A phenylalanine sits in a loop of this bacterial F5/8 type C domain-containing protein, with an aspartate on one side and a proline and two isoleucines on the other. That loop lay under the starting binder, a 124-residue nanobody. All the structures and binding outcomes here came from computation, and none was measured.

The target sequence, possibly one domain of the full protein: MKNQSDRNKLSTSVASALFMATAALFTACGGGGDDSTGGDSGSGEAAAGTSGGQMVLTTEIPPQKIEGTPKAIKVPVLEPAPQEAPKLAVADGTVLLSKGKPVTSSDDFPIIGEVDLITDGDKDAGEGYFVELMDGMQWVQIDLEASADVAAIWIWHFHSQARAYHDVVVQVSDDPEFAEGVTTLFNNDYDASSDFGKGDDKPYVETRFGKLIDAKGTKGRYVRLYSGGNTSNSANHYIEVEVYGKPSA

The starting nanobody: DVQLVESGGGLVHPGGSLRLSCAASGRTSSILGMGWFRQAPGKDREFVAAIRWEDDKTYYADSVQGRFTISRDNDKNSVYLQMNSLKPEDTAVYYCAAKVPLELWKPVRGGLYWGRGTQVTVSS

Co-folded model of the target and the binder:
């Protein structure tokens, strides 16, 4: 006799998350140090030494959860899987702007969860902690509630199974409709299948380390994130998006 | 708690039609919408269709758009899936699901209740 609660838990985990492809993707992670911040500065585990009023951005990295049977990810020009958390130097005084901020979406009735999970501060990758949006190209939009100089955007899609999301595009604007004043910070549409044209960024495998995007101080109030399905199915998922920056002066 | 009972599955030839039904009972006042998922052997469960209680807006996976129609009974907490032009790739167990507000789903934040499923087989 099935308990409805047990069926719900099992059913939810099957919907998008039942299979995993982990070890079969031995994409060598060439974790090259990024020297773009002005030299070969050491990358200590502690807050890296600042140079010229900068700090290394850090955040809580969620525990590893792997579910399902691994499958190979076949995507052209895939980034090597990361072996450690990404590092980015940002200005001193950079803070988390997105926690608790309103989220809207192209999907007004998400399949699983609600879009508020995207900014709730909980990066647990387990059942009940992610939102699943409908098939095809979908967007979510975070309202920072005031214009800011955006330093970084850190994205966790679903990562309890190895997958790569298609046509990931990340934009910032002061226009809530994203019709004017739009800056594109990331676009990994490698085959021009989206409306944004071919991008210069690479597809990447989803891991507990997330994807950290350098926003370079871009000014905006709204952050919009797109994806067009993934290597496992046509749905779209988010666990958390963290936006770091400073309120505009 | 919400209980969901599906019916209407069966064997049908390609090009045929079936109508699935799902009745909800129990604490149904909090239901925000109901819908259907399916799972073929060896595959993940996938979304098929949903209808939102607030305004009867309907949602369809691309793979079934134009062939399947979801509807509800205005006087009951029941939904129906009319499946036309069935193909062998529609073969799956079809599960009914009911969505409730996230704040009310205390044991698991997914917010869905599930039925036990009904088999649909499309074969010559």
């Amino acid at each position: 006799m099935k308990n409805q609660s047990d069926r719900n838990k099992l059913s939810t985990s099957v919907a998008s998350a039942l299979f995993m492809a982990t070890a079969a993707l031995f994409t060598a992670c060439g974790g090259g140090g990024d020297d773009s911040t002005g030299g070969d500065s050491g990358s200590g585990e502690a807050a890296a030494g600042t140079s010229g009023g900068q700090m290394v951005l850090t955040t809580e990295i969620p525990p590893q959860k792997i579910e399902g049977t691994p499958k190979a990810i076949k995507v052209p020009v895939l980034e090597p899987a990361p072996q450690e958390a990404p590092k980015l130097a940002v200005a001193d005084g950079t803070v988390l702007l997105s926690k608790g901020k309103p989220v809207t979406s192209s999907d007004d009735f998400p399949i699983i969860g609600e879009v508020d999970l995207i900014t709730d501060g909980d990066k647990d990758a387990g059942e009940g902690y992610f939102v699943e949006l409908m098939d095809g190209m979908q967007w979510v939009q975070i309202d920072l509630e005031a214009s800011a100089d955006v330093a970084a955007i850190w994205i966790w899609h679903f990562h309890s199974q190895a997958r790569a999301y298609h046509d990931v595009v990340v934009q910032v604007s002061d226009d809530p409709e994203f019709a004017e004043g739009v800056t594109t910070l990331f676009n990994n549409d490698y085959d021009a299948s989206s409306d944004f044209g071919k991008g210069d960024d690479k597809p990447y495998v989803e891991t507990r380390f997330g994807k950290l995007i350098d926003a370079k101080g871009t000014k905006g109030r709204y952050v919009r994130l797109y994806s067009g399905g993934n290597t496992s199915n046509s749905a779209n998922h988010y666990i958390e998006v963290e936006v770091y920056g400073k309120p505009s002066a | 708690d919400v209980q969901l009972v599906e019916s209407g599955g069966g064997l049908v030839h390609p090009g045929g039609s079936l109508r699935l039904s799902c009745a909800a009972s129990g604490r149904t006042s909090s239901i925000l919408g109901m819908g259907w998922f399916r799972q073929a052997p060896g595959k993940d469960r996938e979304f098929v269709a949903a209808i939102r209680w607030e305004d009867d807006k309907t949602y369809y996976a691309d793979s079934v758009q134009g062939r399947f129609t979801i509807s509800r009974d205005n006087d009951k907490n029941s939904v129906y899936l009319q499946m036309n032009s069935l193909k062998p790739e529609d073969t799956a167990v079809y599960y009914c699901a009911a969505k409730v507000p996230l704040e009310l789903w205390k044991p698991v934040r997914g917010g869905l209740y599930w039925g036990r499923g009904t088999q649909v087989t499309v074969s010559s």

Residues are numbered sequentially along each chain, not by an antibody scheme. Each variant was built on and compared with the best design so far, called the parent sequence.

## Variant 1: positions 51 and 52

Ile51Leu/Arg52Tyr, in CDR2, gave a large predicted loss. Ile51 had only grazed the target's Phe109, but Arg52 had packed against that ring and held the target's Asp108 through a salt bridge and a backbone hydrogen bond. The variant could not be placed reliably on the target. Losing the positive charge is the likelier cause, though the mutations were not tested separately.

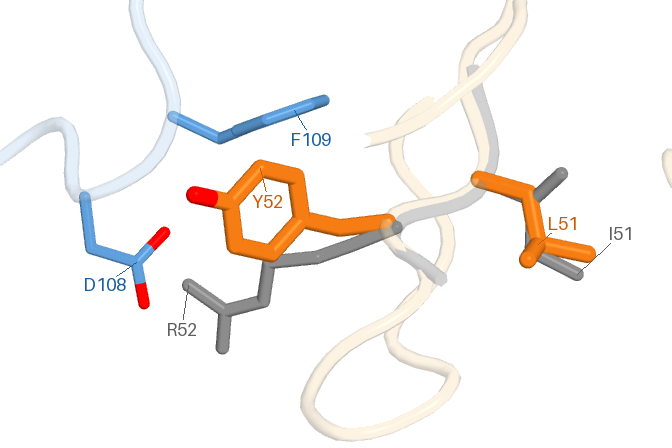
Ile51Leu/Arg52Tyr laid onto the parent's pose near target Asp108 and Phe109, with old side chains gray, new ones orange and target residues blue. Throughout, dashed lines are the polar contacts of just the one model drawn; the text counts only contacts that most of the models share.

## Variant 2: position 59

With Tyr59Val, also in CDR2, predicted affinity was lower. The tyrosine had hydrogen-bonded to the target's Asp108 while lying against its Phe109 and Met134. Valine, short and without a hydroxyl, kept only the methionine contact, and the binder shifted.

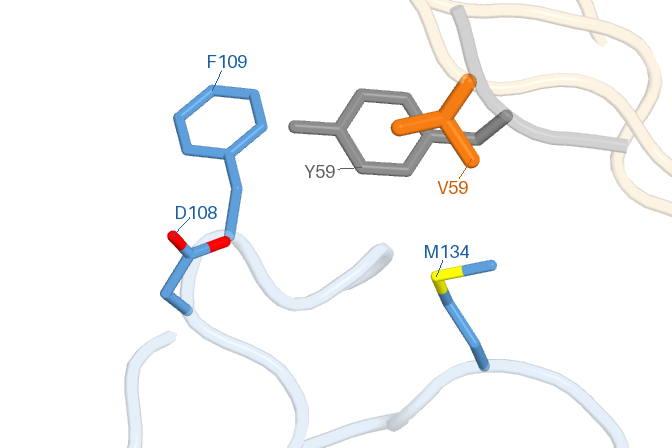
Tyr59Val with target Asp108, Phe109 and Met134.

## Variant 3: positions 33 and 108

Gly33Leu/Val108His came out behind in the prediction. In CDR1, Leu33 packed on the target's Phe109, which glycine had only brushed, while CDR3's position 108 stayed peripheral. The binder moved, and its framework Phe37 reached the target's Ile112. However, Lys57 and Tyr59 lost their bonds to the target's Asp108, and Arg52 lost its hydrogen bond to that residue's backbone. The extra packing apparently did not make up for this.

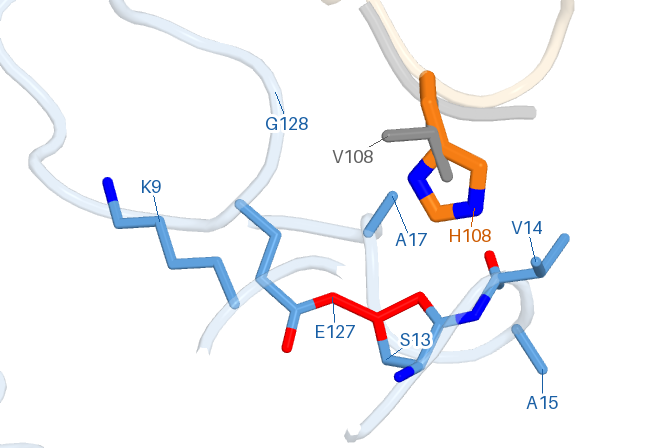
Val108His near target Glu127, Gly128 and residues toward the N-terminus.

## Variant 4: position 59

Tyr59His was predicted to destabilize the complex. Histidine is aromatic and can hydrogen-bond, but it has less reach than tyrosine. It touched the target's Met134 and missed both Asp108 and Phe109. In the altered pose, the binder's Arg52 also lost its backbone hydrogen bond.

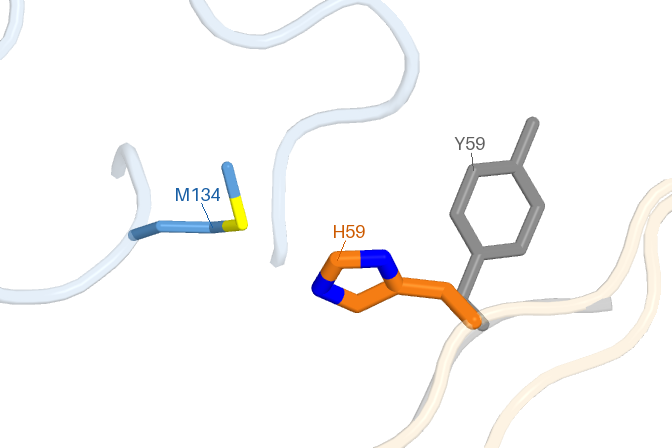
Tyr59His beside target Met134, with the old binder laid onto the new pose.

## Variant 5: position 99

Lys99Ser, in CDR3, lowered predicted affinity sharply. Lysine had laid its long chain against the target's Phe109 and hydrogen-bonded to the backbone of Pro110 and Gly113. Serine is probably too short for either job, and no dependable pose emerged.

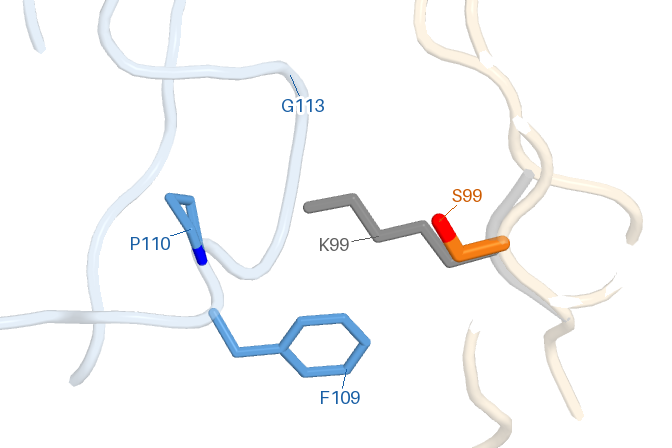
Lys99Ser laid onto the parent's pose near target Phe109, Pro110 and Gly113.

## Variant 6: positions 59 and 99

Tyr59Trp/Lys99Leu fell far behind in the prediction. The pair removed the hydroxyl that had bonded to the target's Asp108 and the amino group that had bonded to its loop backbone. Leucine can mimic lysine's greasy stem but not its polar tip. The model found no convincing complex.

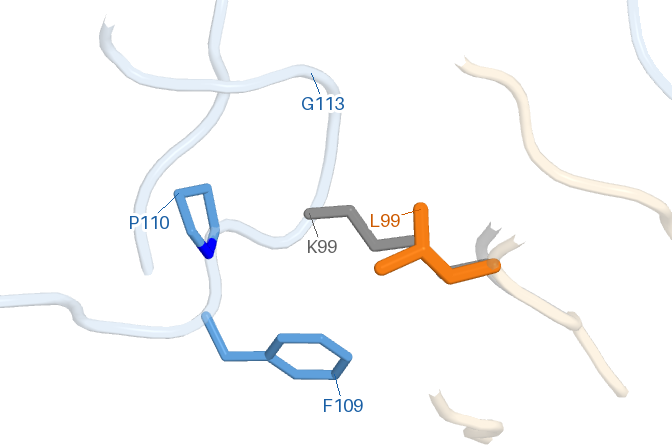
Lys99Leu laid onto the parent's pose near target Phe109, Pro110 and Gly113.

## Variant 7: positions 59 and 109

For Tyr59Ser/Arg109Thr, the predicted loss was large. The binder's Arg109, in CDR3, had formed a salt bridge with the target's Asp120 and packed on its Leu117 and Gly128. Shortening both it and Tyr59 plausibly weakened two parts of the interface at once. With the pose unresolved, neither mutation could be singled out.

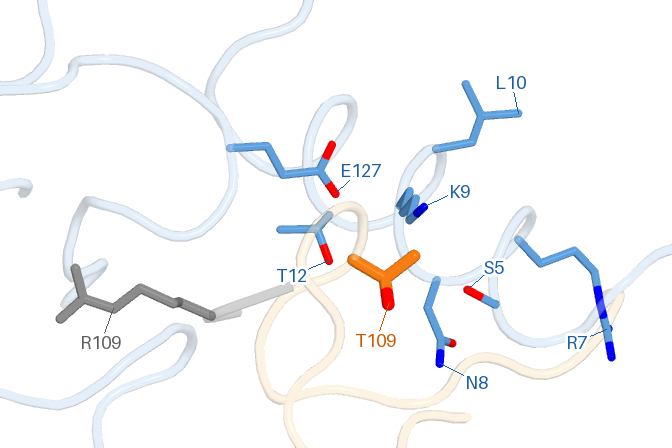
Arg109Thr laid onto the parent's pose near target Glu127 and residues toward the N-terminus, including Arg7 and Lys9.

## Variant 8: positions 99 and 113

Lys99Ala/Tyr113Arg was predicted to destabilize the complex severely. The binder's Tyr113, in CDR3, had made no lasting contact, whereas alanine stripped away the lysine that gripped the target's loop. Again there was no reliable pose. The resemblance to Lys99Ser points toward the lysine, although Arg113 may have contributed.

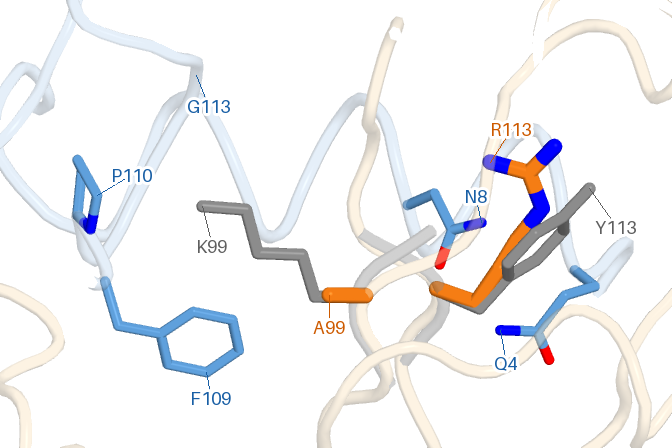
Lys99Ala/Tyr113Arg laid onto the parent's pose, with target Gln4, Asn8, Phe109, Pro110 and Gly113.

## Variant 9: position 59

Tyr59Trp alone was a predicted loss. Tryptophan preserved the packing on the target's Phe109 and Met134, but the pose shifted and the hydrogen bond to Asp108 disappeared. Valine and histidine had lost that bond too, suggesting that tyrosine's hydroxyl mattered as well as its ring. The milder outcome here also implicated Lys99Leu in the result for variant 6.

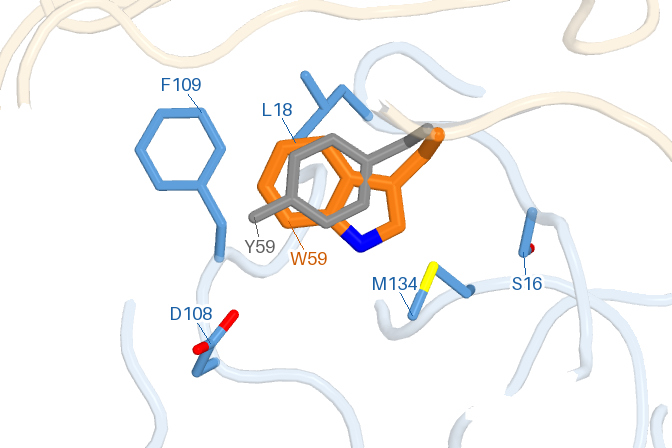
Tyr59Trp near target Asp108, Phe109 and Met134, with the old binder laid onto the new pose.

## Variant 10: position 110

Gly110Arg, in CDR3, brought a large predicted gain and was carried forward. Glycine had made a backbone-to-backbone hydrogen bond with the target's Gly113, yet arginine made no consistent contact, so its own interactions do not explain the result.

The binder settled differently. Its Phe37 gained the target's Ile112, Ala50 met Ile111, and Lys99 packed on Pro110. Meanwhile, its Phe47 left Ile111 and Arg52 gave up its backbone hydrogen bond. The benefit may have come from this reseating on the hydrophobic loop.

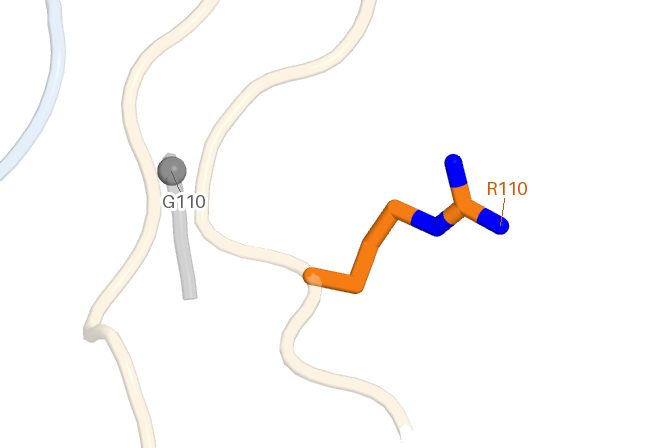
Gly110Arg, with the old binder laid onto the new pose and no target residue close enough to draw.

## Variant 11: position 102

Predicted affinity dropped with Leu102Lys, in CDR3. Leucine had packed on the target's Glu114 and Leu117, and its backbone had hydrogen-bonded to Glu114. Lysine traded these for a salt bridge with the target's Asp116.

As the pose moved, the binder's Phe47 regained Ile111 and its Trp105 met Gly113 and Glu114. But its Lys99 came off Pro110, and its Arg109 lost salt bridges to Asp120 and Asp122. On this parent, the losses seemed to outweigh the gains.

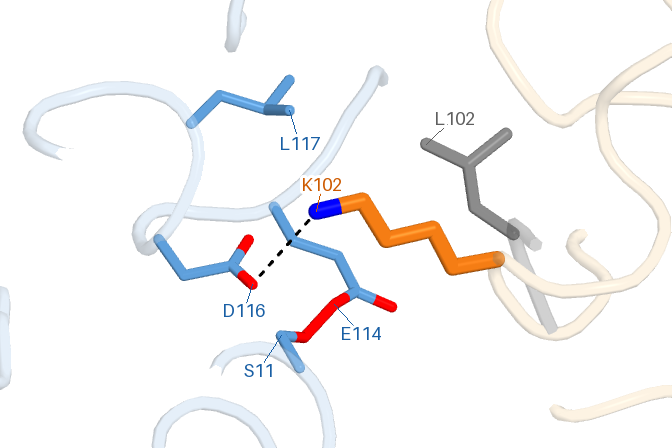
Leu102Lys near target Glu114, Asp116 and Leu117, with the old binder laid onto the new pose.

## Variant 12: position 112

Leu112Arg, in CDR3, trailed the parent sequence in the prediction. Leucine had rested on the target's Ile111 and Ile112. In a shifted pose, arginine kept the Ile112 contact and formed a salt bridge with Glu127, but left Ile111. An exposed salt bridge competes with water and may be poor payment for lost hydrophobic packing.

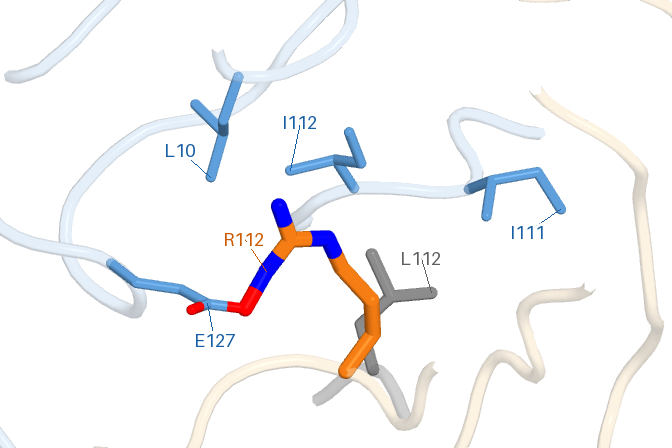
Leu112Arg near target Ile111, Ile112 and Glu127, with the old binder laid onto the new pose.

## Variant 13: positions 108 and 112

Val108Ala/Leu112Pro came out ahead in the prediction and became the parent sequence. The binder's position 108 had no persistent contact before or after, and proline covered the same target isoleucines as leucine had. The pose changed, but these contacts offer no clear explanation. Proline might have stiffened CDR3, though neither mutation was tested alone.

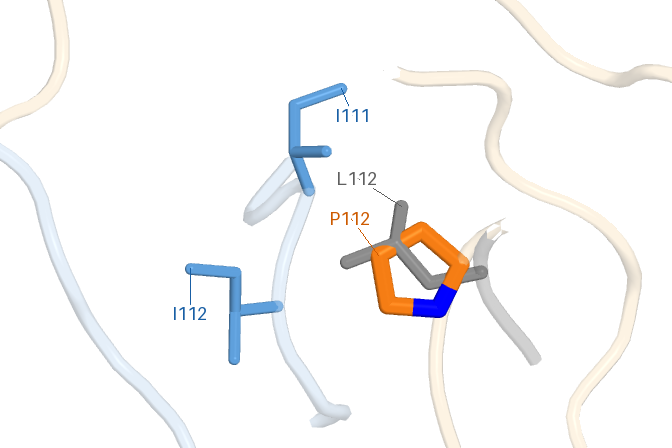
Leu112Pro against target Ile111 and Ile112, with the old binder laid onto the new pose.

## Variant 14: position 57

Lys57Arg, in CDR2, left predicted affinity essentially unchanged and was not kept. Both side chains formed a salt bridge with the target's Asp108, so either long, positive residue seemed to serve.

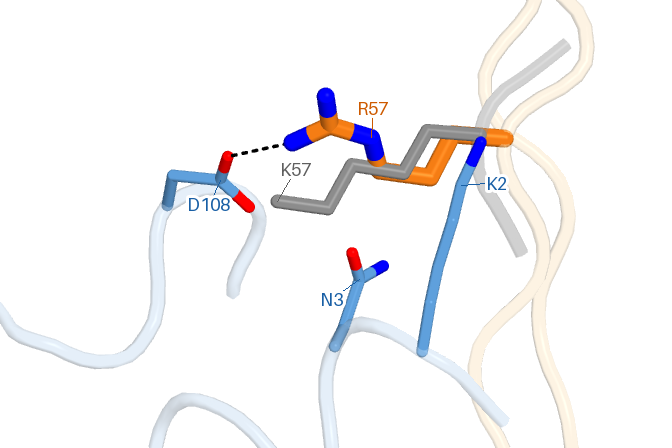
Lys57Arg with target Asp108, Lys2 and Asn3.

## Variant 15: position 102

Leu102Lys, now on the parent carrying Val108Ala/Leu112Pro, was predicted to stabilize the complex and was retained. Lysine again replaced leucine's packing with a salt bridge to the target's Asp116, but this time its backbone kept the hydrogen bond to Glu114. The binder's Trp105 also packed on the target's Glu114 and Leu117, the residues leucine had covered. The intervening mutations presumably let CDR3 gain the charge pair without disturbing the rest of the interface.

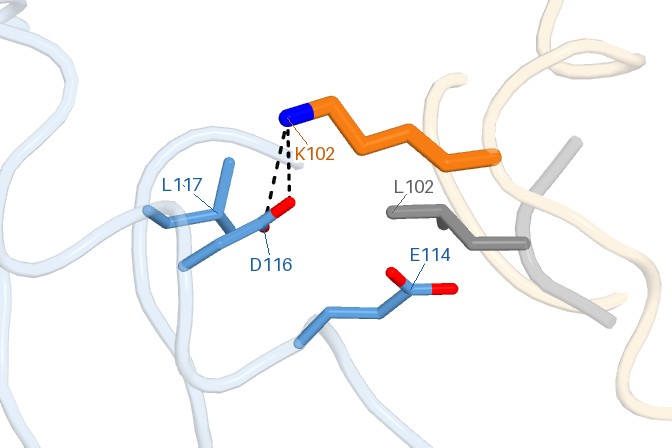
Leu102Lys with target Glu114, Asp116 and Leu117.

## Variant 16: position 32

Leu32Met, in CDR1, made no real difference to the prediction, and leucine stayed. Both packed on the target's Phe109, as one might expect of similarly sized nonpolar side chains.

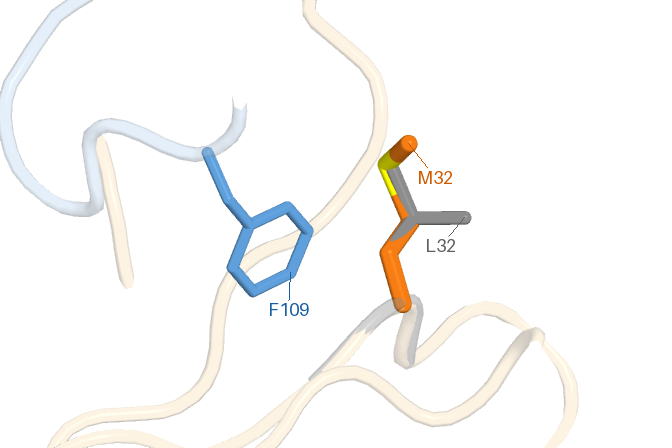
Leu32Met against target Phe109, with the old binder laid onto the new pose.

## What the target wants

The best design was variant 15, carrying Leu102Lys/Val108Ala/Gly110Arg/Leu112Pro, all in CDR3. Its predicted affinity was much higher than the starting nanobody's, and its interface was modelled with confidence.

The final sequence: DVQLVESGGGLVHPGGSLRLSCAASGRTSSILGMGWFRQAPGKDREFVAAIRWEDDKTYYADSVQGRFTISRDNDKNSVYLQMNSLKPEDTAVYYCAAKVPKELWKPARRGPYWGRGTQVTVSS

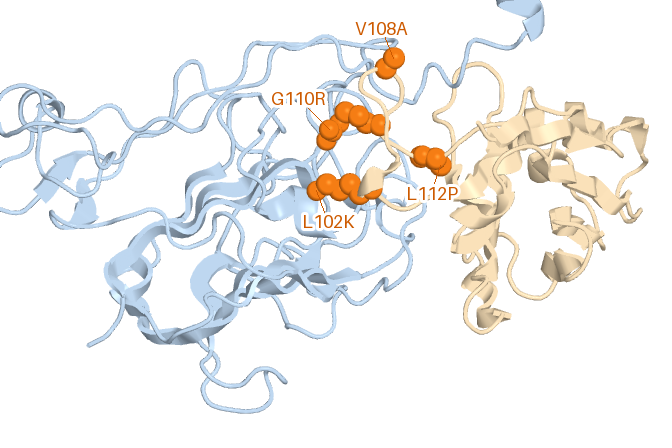
The final complex, with the target pale blue, the binder pale orange and the mutated side chains as orange spheres.

The predictions favor a binder that meets the target's loop from Asp108 to Glu114 with both charge and nonpolar packing. For the target's Asp108, that means Arg52, lysine or arginine at 57, and the hydroxyl of Tyr59. The target's Phe109 suits leucine or methionine at 32, alongside Arg52, Tyr59 and Lys99. That lysine also bonded to the loop backbone and, in the final model, paired with the target's Glu114.

The target's Ile111 and Ile112 favor nonpolar cover, supplied by the binder's Phe37, Ala50, Pro112 and Trp114. At the edge, Lys102 suited the target's Asp116, but helped only once Ala108 and Pro112 were present. The binder's Arg110 accompanied the biggest predicted gain and eventually lay against the target's Gly128 and Tyr129.

The predictions argue against replacing Lys99 with a shorter, uncharged residue, substituting Tyr59, or loosening the hold on the target's Asp108. They also discourage gaining a salt bridge at the expense of established packing and hydrogen bonds.